# Shaping a nanobody against a DUF721 domain-containing protein

An aspartate stands out from a helix of the target, a DUF721 domain-containing protein from Betaproteobacteria, offering a negative charge beside a stretch of largely nonpolar surface. We approach this site with a nanobody (VHH), making one mutation per round and comparing each variant with the running best. Nothing here has been tested at the bench: structures and effects on binding are all computed.

Target sequence: MSTRDKPPTGSRPTGTFRPAVLRPMVPDVPPVQSAMQRAGALGSLLSRLKASQECLEVVKACLPPAMAAHVRSGALDDEGWTLLAANSAVSAKLRQLQPDLMDALKKKGLKVNAIRVRVQRQ

Starting nanobody: QVQLQESGGGLVQAGGSLRLSCTTSGFSISEPPLSWFRQAPGEEREFVGRISGIRDTTRYADSVKGRFTISRDNAKNTFYLQMNSLKTEDTAVYYCAAMIFNADDDYWGQGTQVTVSS

The two are predicted to dock like this:
Amino acid sequence: MSTRDKPPTGSRPTGTFRPAVLRPMVPDVPPVQSAMQRAGALGSLLSRLKASQECLEVVKACLPPAMAAHVRSGALDDEGWTLLAANSAVSAKLRQLQPDLMDALKKKGLKVNAIRVRVQRQ
Amino acid sequence: QVQLQESGGGLVQAGGSLRLSCTTSGFSISEPPLSWFRQAPGEEREFVGRISGIRDTTRYADSVKGRFTISRDNAKNTFYLQMNSLKTEDTAVYYCAAMIFNADDDYWGQGTQVTVSS
Repeated sequence: MSTRDKPPTGSRPTGTFRPAVLRPMVPDVPPVQSAMQRAGALGSLLSRLKASQECLEVVKACLPPAMAAHVRSGALDDEGWTLLAANSAVSAKLRQLQPDLMDALKKKGLKVNAIRVRVQRQ
Repeated sequence: QVQLQESGGGLVQAGGSLRLSCTTSGFSISEPPLSWFRQAPGEEREFVGRISGIRDTTRYADSVKGRFTISRDNAKNTFYLQMNSLKTEDTAVYYCAAMIFNADDDYWGQGTQVTVSS
């Protein structure tokens, strides 16, 4: 669907059913293998973006609405989840609440190893 | 003007129960995180527990979990700390606090003494 940062979807190669379509002059590495590696990387990125947004929705339910308006999700990786604050005052309050936010995520079955609070520039 | 005032402290024997109240004014208690802290003589102020957000999510220090319960009554502008199975190490001045979004610092009450005798 339309995406805010959606990667290209029209670049999928024709899988194993193909190849009558193209006879490349290039003699080397199979295009299918490269395309599958890129598709896997894209799928993993989309899953992490979705999980990051799910974490944000849980966290916002723990915050007053006025404060929640100043918080955005960031990167989710094996080391943790980034939580973006609009300014340093919000960041300080989020750091005070960090154990509460971790507990809320755990109760919802969202496994994150840490919350990294960062100030969003601009 | 934001104000918080603790009450209900006193002397209680170990194993007993006590309920602290924090009466507030100048803000709605339904939104901000509301916390209890305590401080024993010569020690730093210690987190006891917090009730947060629109769903009354609670968190407690490990030392009090299962024994202490935080609740609030929005109609009375008051939130509570129910303390059960009290131990002598619970002896401290107890403070309530509120984290108001657009204020630089938390707002604090003056504290109420809880003394648990063996």

Residues are numbered sequentially along each chain, with no antibody numbering scheme. In the starting model, the aspartate, target Asp100, forms salt bridges with Arg50 and Arg59 of the binder's CDR2 loop. In CDR1, Glu31 and Pro33 rest against target Pro64. In CDR3, Met99 lies along target Lys93, Gln96 and Leu97, while Phe101 covers target Ala66, Met67, His70 and Val90.

## The CDR2 side of the interface

Round 1. After T57Y, the binder is predicted to bind far more tightly. Its Thr57 has no lasting contact with the target, whereas Tyr57 reaches target Cys62, Asp103, Ala104 and Lys107, and forms hydrogen bonds with Asp103 and the backbone of Ala104. The large ring probably spans a gap that threonine is too short to cross. T57Y is carried forward into the running best.

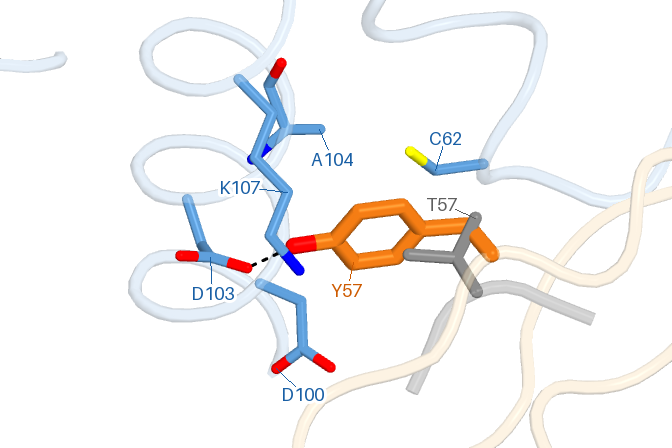
T57Y, with the old side chain in gray, the new one in orange, and target Cys62, Asp100, Asp103, Ala104 and Lys107 in blue. The close-ups each come from a single predicted structure, whose polar contacts are dashed; the text follows the consensus of the predictions, so the two can differ.

Round 2. The G53H variant is one to drop, with weaker predicted binding. Binder Gly53 makes a backbone-to-backbone hydrogen bond with target Cys62, while His53 only grazes target Ala61. Binder Tyr57 also loses its contact with target Asp103 and its hydrogen bonds. A side chain where glycine has none may push the loop out of position.

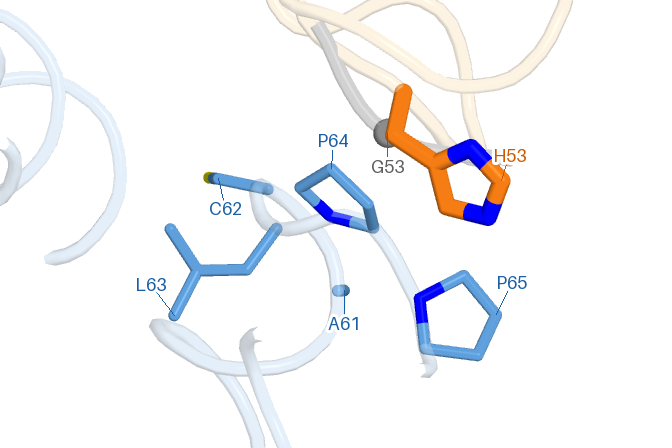
G53H beside the target stretch from Ala61 to Pro65.

Round 3. Next to the running best, the Y57D variant is expected to bind the target far worse. The ring that lies across target Cys62, Asp103, Ala104 and Lys107 is gone, and the binder can no longer be placed reliably. Aspartate offers little surface to bury, and its charge may be repelled by target Asp100 and Asp103.

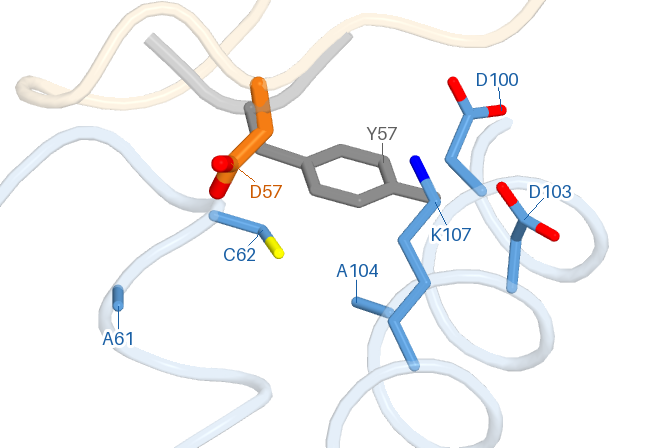
Y57D near target Cys62, Asp100, Asp103, Ala104 and Lys107.

## The aromatic rings of CDR3 and CDR2

Round 4. Let's talk about F101L. It leaves predicted binding about the same. Binder Leu101 keeps the phenylalanine's contacts with target Ala66 and Met67 but gives up His70 and Val90. Elsewhere, binder Ser52 gains a hydrogen bond to the backbone of target Cys62. A smaller hydrophobic group seems adequate, perhaps helped by that bond, but with no gain Phe101 stays.

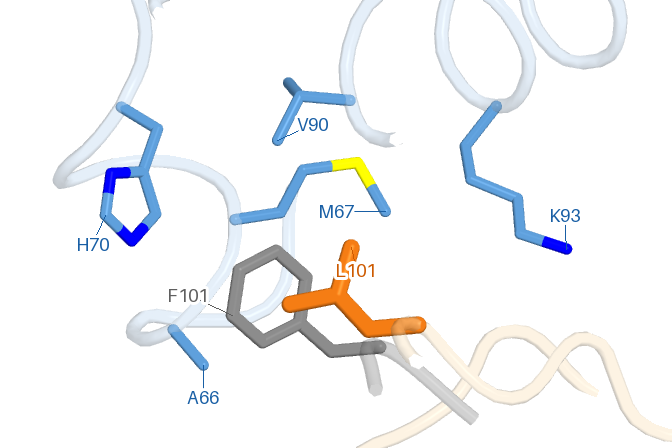
F101L among target Ala66, Met67, His70, Val90 and Lys93.

Round 5. Y57F: no real change in computed binding. Without the hydroxyl, binder residue 57 loses its hydrogen bonds and settles against target Ala61, Cys62 and Lys108. This suggests that the ring supplies most of the tyrosine's benefit, and that a hydrogen bond in a model need not add much. The running best keeps Tyr57.

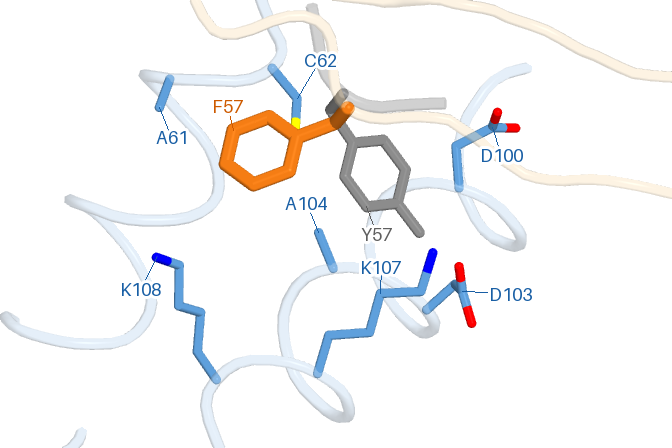
Y57F with target Ala61, Cys62, Asp103, Ala104, Lys107 and Lys108.

## Facing target Asp100 and Cys62

Round 6. After R50K, the binder is predicted to bind far more loosely. Its Arg50 leans on target Leu97 and pairs with Asp100, but the lysine variant yields no dependable model of the complex. Since the positive charge is preserved, the site probably depends on arginine's longer reach or its flat guanidinium group, which can meet a carboxylate edge to edge.

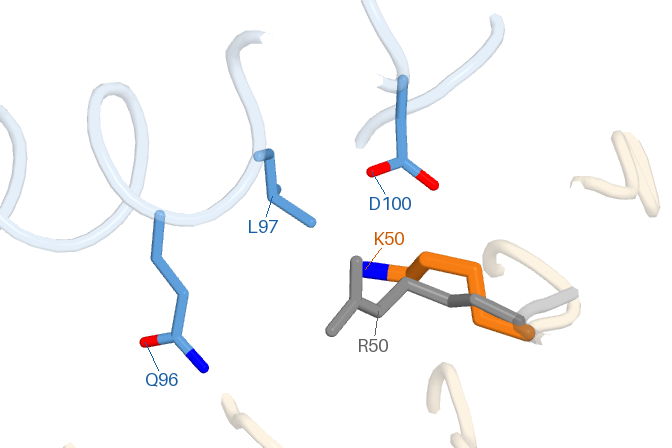
R50K laid onto the earlier design's pose, with target Gln96, Leu97 and Asp100.

Round 7. The G53F variant is set aside, as its modelled binding is far worse. The glycine's backbone bond to target Cys62 gives way to an uncertain placement of the whole binder, so there are no new contacts to read. As with histidine, a rigid ring likely cannot fit where the backbones approach so closely.

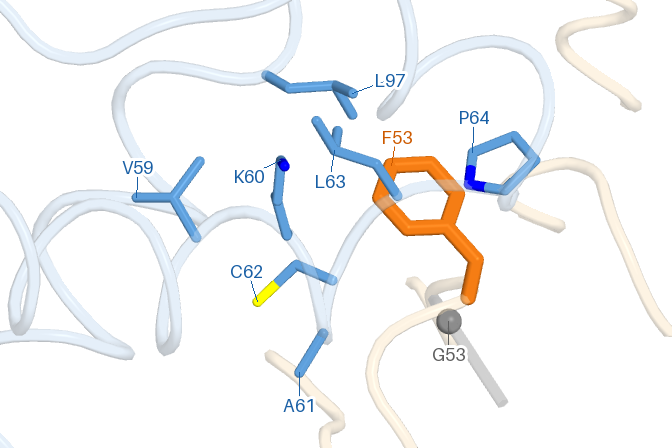
G53F superimposed on the earlier design's pose, with target Val59 to Pro64 and Leu97.

Round 8. Compared with the running best, the R50D variant is predicted to bind far worse. No trustworthy arrangement of the complex emerges. The mutation replaces the salt-bridge partner of target Asp100 with a like charge, on a side chain probably too short to reach target Leu97. Repulsion may contribute, although lysine fares badly without it.

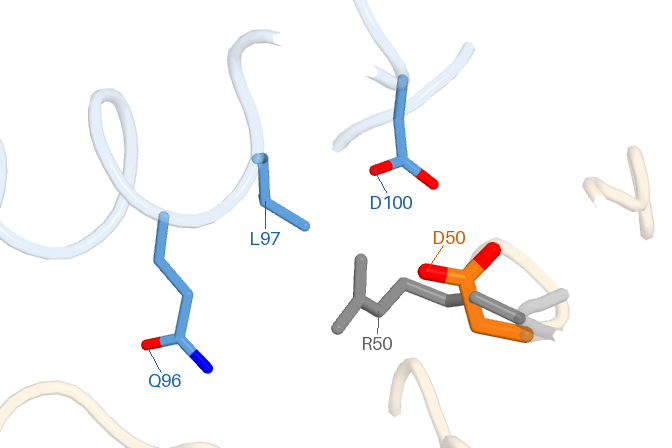
R50D placed on the earlier design's pose, facing target Gln96, Leu97 and Asp100.

## Across the site, from target Lys93 to Ala61

Round 9. Consider D104S. It makes little difference to predicted binding. Binder Asp104 only brushes target Lys93, and Ser104 does the same. Opposite charges near each other can look important, but a loose pairing often contributes little in water. Asp104 remains in the binder.

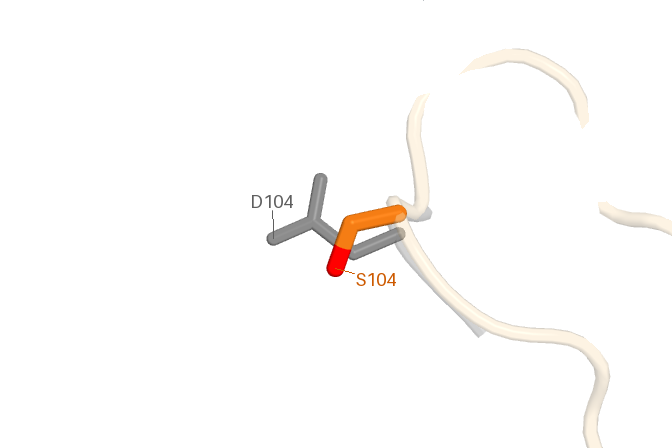
D104S, with no target residue close enough to be drawn.

Round 10. R50S: a far worse binder, by prediction. Serine is small and neutral, unlikely to replace the arginine's contacts with target Leu97 and Asp100, and the variant finds no convincing position on the target. Positive, negative and neutral replacements all fall well short, which points to a need for arginine itself.

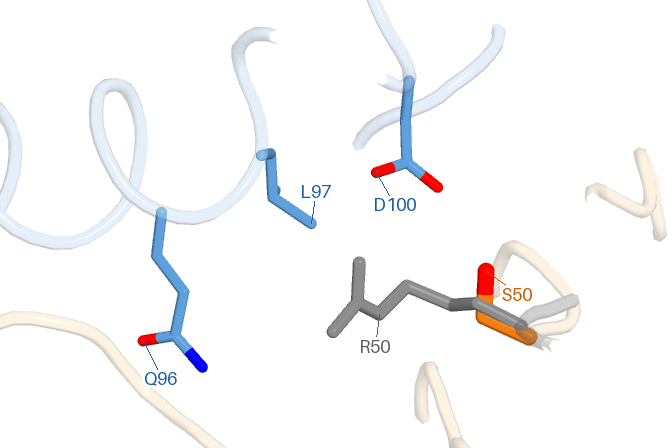
R50S overlaid on the earlier design's pose, near target Gln96, Leu97 and Asp100.

Round 11. After R55Q, the binder is expected to bind much as before. Its Arg55 has only a glancing contact with target Ala61, and Gln55 has no persistent contact at all. Unlike Arg50, this arginine forms no salt bridge with the target, so its charge appears dispensable. The mutation is not kept.

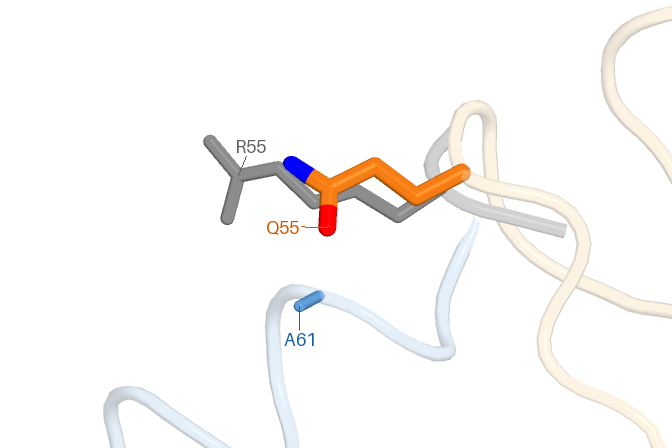
R55Q beside target Ala61.

Round 12. The G53R variant is one to discard, with poorer computed binding. Binder Arg53 gains a contact with target Pro65 but loses the glycine's backbone bond to Cys62. As with His53, binder Tyr57 lets go of target Asp103 and its hydrogen bond to Ala104. The new contact apparently cannot pay for disturbing the loop.

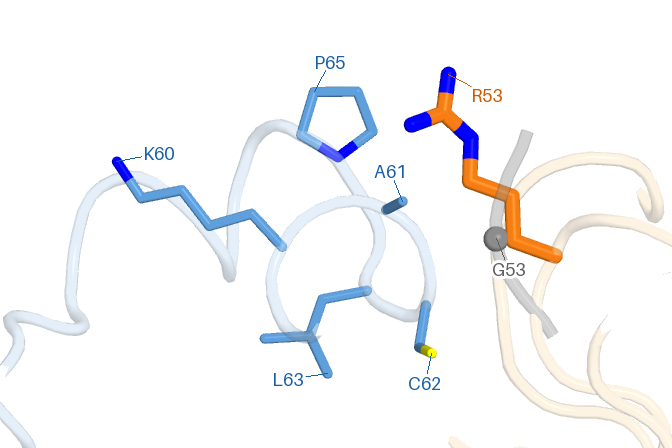
G53R with target Lys60, Ala61, Cys62, Leu63 and Pro65.

Round 13. Next to the running best, the M99L variant is modelled as binding worse. Binder Met99 and Leu99 both lie against target Lys93, Gln96 and Leu97, so the contacts do not explain the loss. Possibly the flexible, unbranched methionine follows the helix surface better than forked leucine does. Met99 stays.

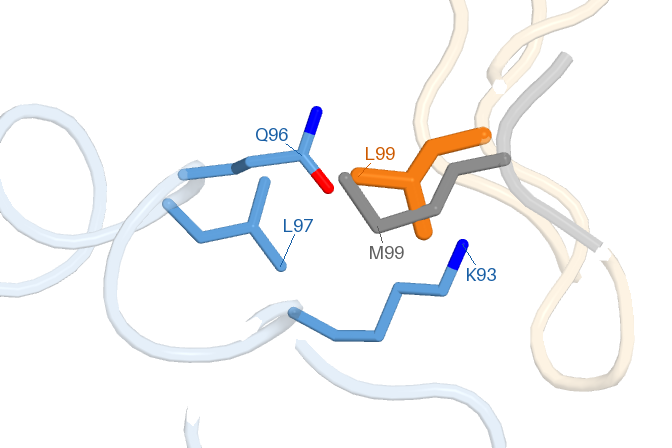
M99L against target Lys93, Gln96 and Leu97.

## Along target Ala61 to Pro65

Round 14. Let's look at R55L. It has no clear effect on predicted binding. Leucine skims target Ala61 just as arginine does, and is not adopted. Charged, polar and hydrophobic side chains perform alike at binder position 55, as we would expect of a residue that mostly faces solvent.

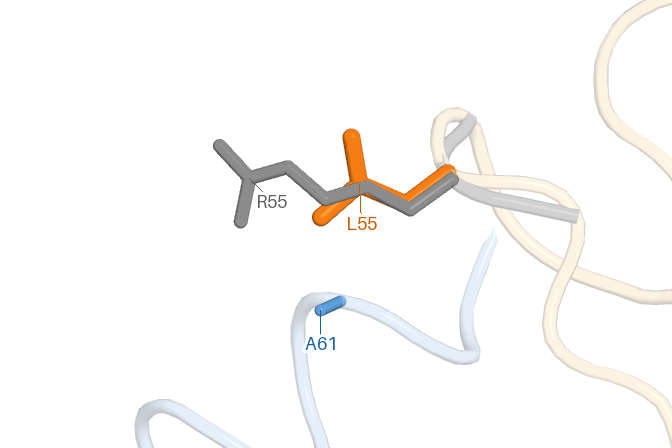
R55L next to target Ala61.

Round 15. I54M: essentially no change in modelled binding. Binder Ile54 makes slight contact with target Ala61, while Met54 rests on target Pro65. Trading one hydrophobic side chain for another may bury a similar amount of surface here. The running best retains Ile54.

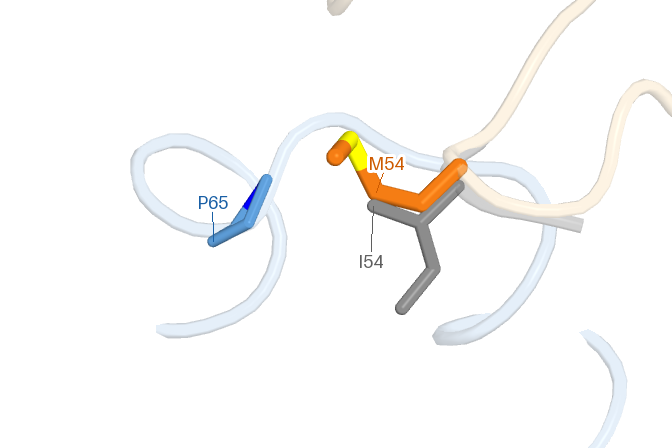
I54M beside target Pro65.

Round 16. After S52Q, the binder is predicted to bind more tightly. Its Ser52 and Gln52 both sit against target Cys62. Meanwhile, binder Gly53 loses its backbone bond to Cys62, and Tyr57 no longer presses on target Asp103, though it keeps the hydrogen bond. These contacts do not account for the gain; the longer glutamine may simply fill the space better. S52Q joins T57Y in the running best.

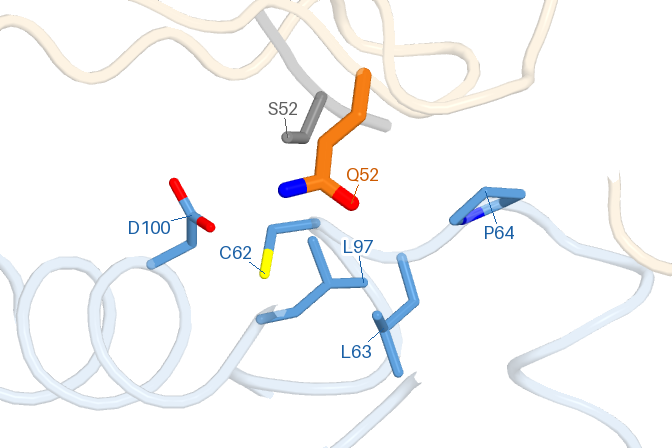
S52Q among target Cys62, Leu63, Pro64, Leu97 and Asp100.

## The patch around target Met67

Round 17. The F101S variant is rejected, with far weaker predicted binding. Binder Phe101 covers target Ala66, Met67, His70 and Val90, whereas Ser101 scarcely reaches target Pro64, Met67 and Lys93. Since leucine is tolerated here, the likely requirement is hydrophobic bulk, which a small polar side chain cannot supply.

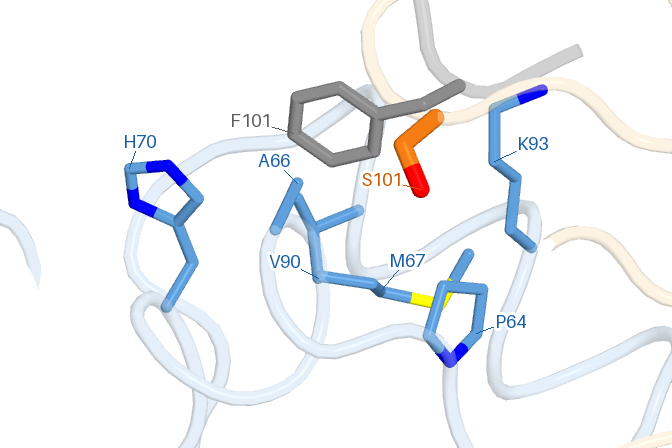
F101S with target Pro64, Ala66, Met67, His70, Val90 and Lys93.

## The interface as a whole

The best design overall is S52Q/T57Y. It is predicted to bind far better than the starting nanobody, and its interface is modelled with confidence.

Final nanobody: QVQLQESGGGLVQAGGSLRLSCTTSGFSISEPPLSWFRQAPGEEREFVGRIQGIRDYTRYADSVKGRFTISRDNAKNTFYLQMNSLKTEDTAVYYCAAMIFNADDDYWGQGTQVTVSS

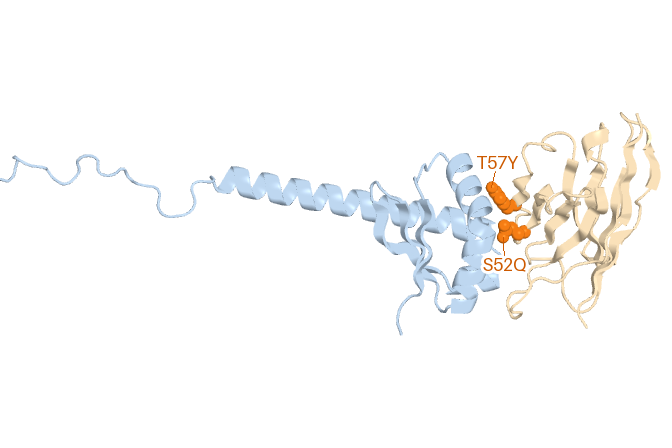
The whole final complex, with the target in pale blue, the binder in pale orange and the S52Q/T57Y side chains as orange spheres.

The predictions favor a binder that combines a precise charge pairing with broad nonpolar contact. Binder position 50 calls for arginine, lying on target Leu97 and pairing with Asp100. Binder Arg59 shares that aspartate, though no mutation tests it. Position 57 favors an aromatic ring near target Cys62, with tyrosine and phenylalanine about equal. Position 101 needs a sizeable hydrophobic group, phenylalanine or leucine, over target Ala66 and Met67. Methionine is preferred to leucine at 99 and glutamine to serine at 52, for reasons the contacts leave open.

Binder position 53 does best as glycine, probably for its small size or flexibility, since the final design manages without its backbone hydrogen bond. Binder positions 54, 55 and 104 tolerate the mutations tried without benefiting from them. The changes to avoid, by these predictions, are replacing Arg50 even with lysine, adding bulk at 53, putting an acid at 57 and leaving a small polar residue at 101.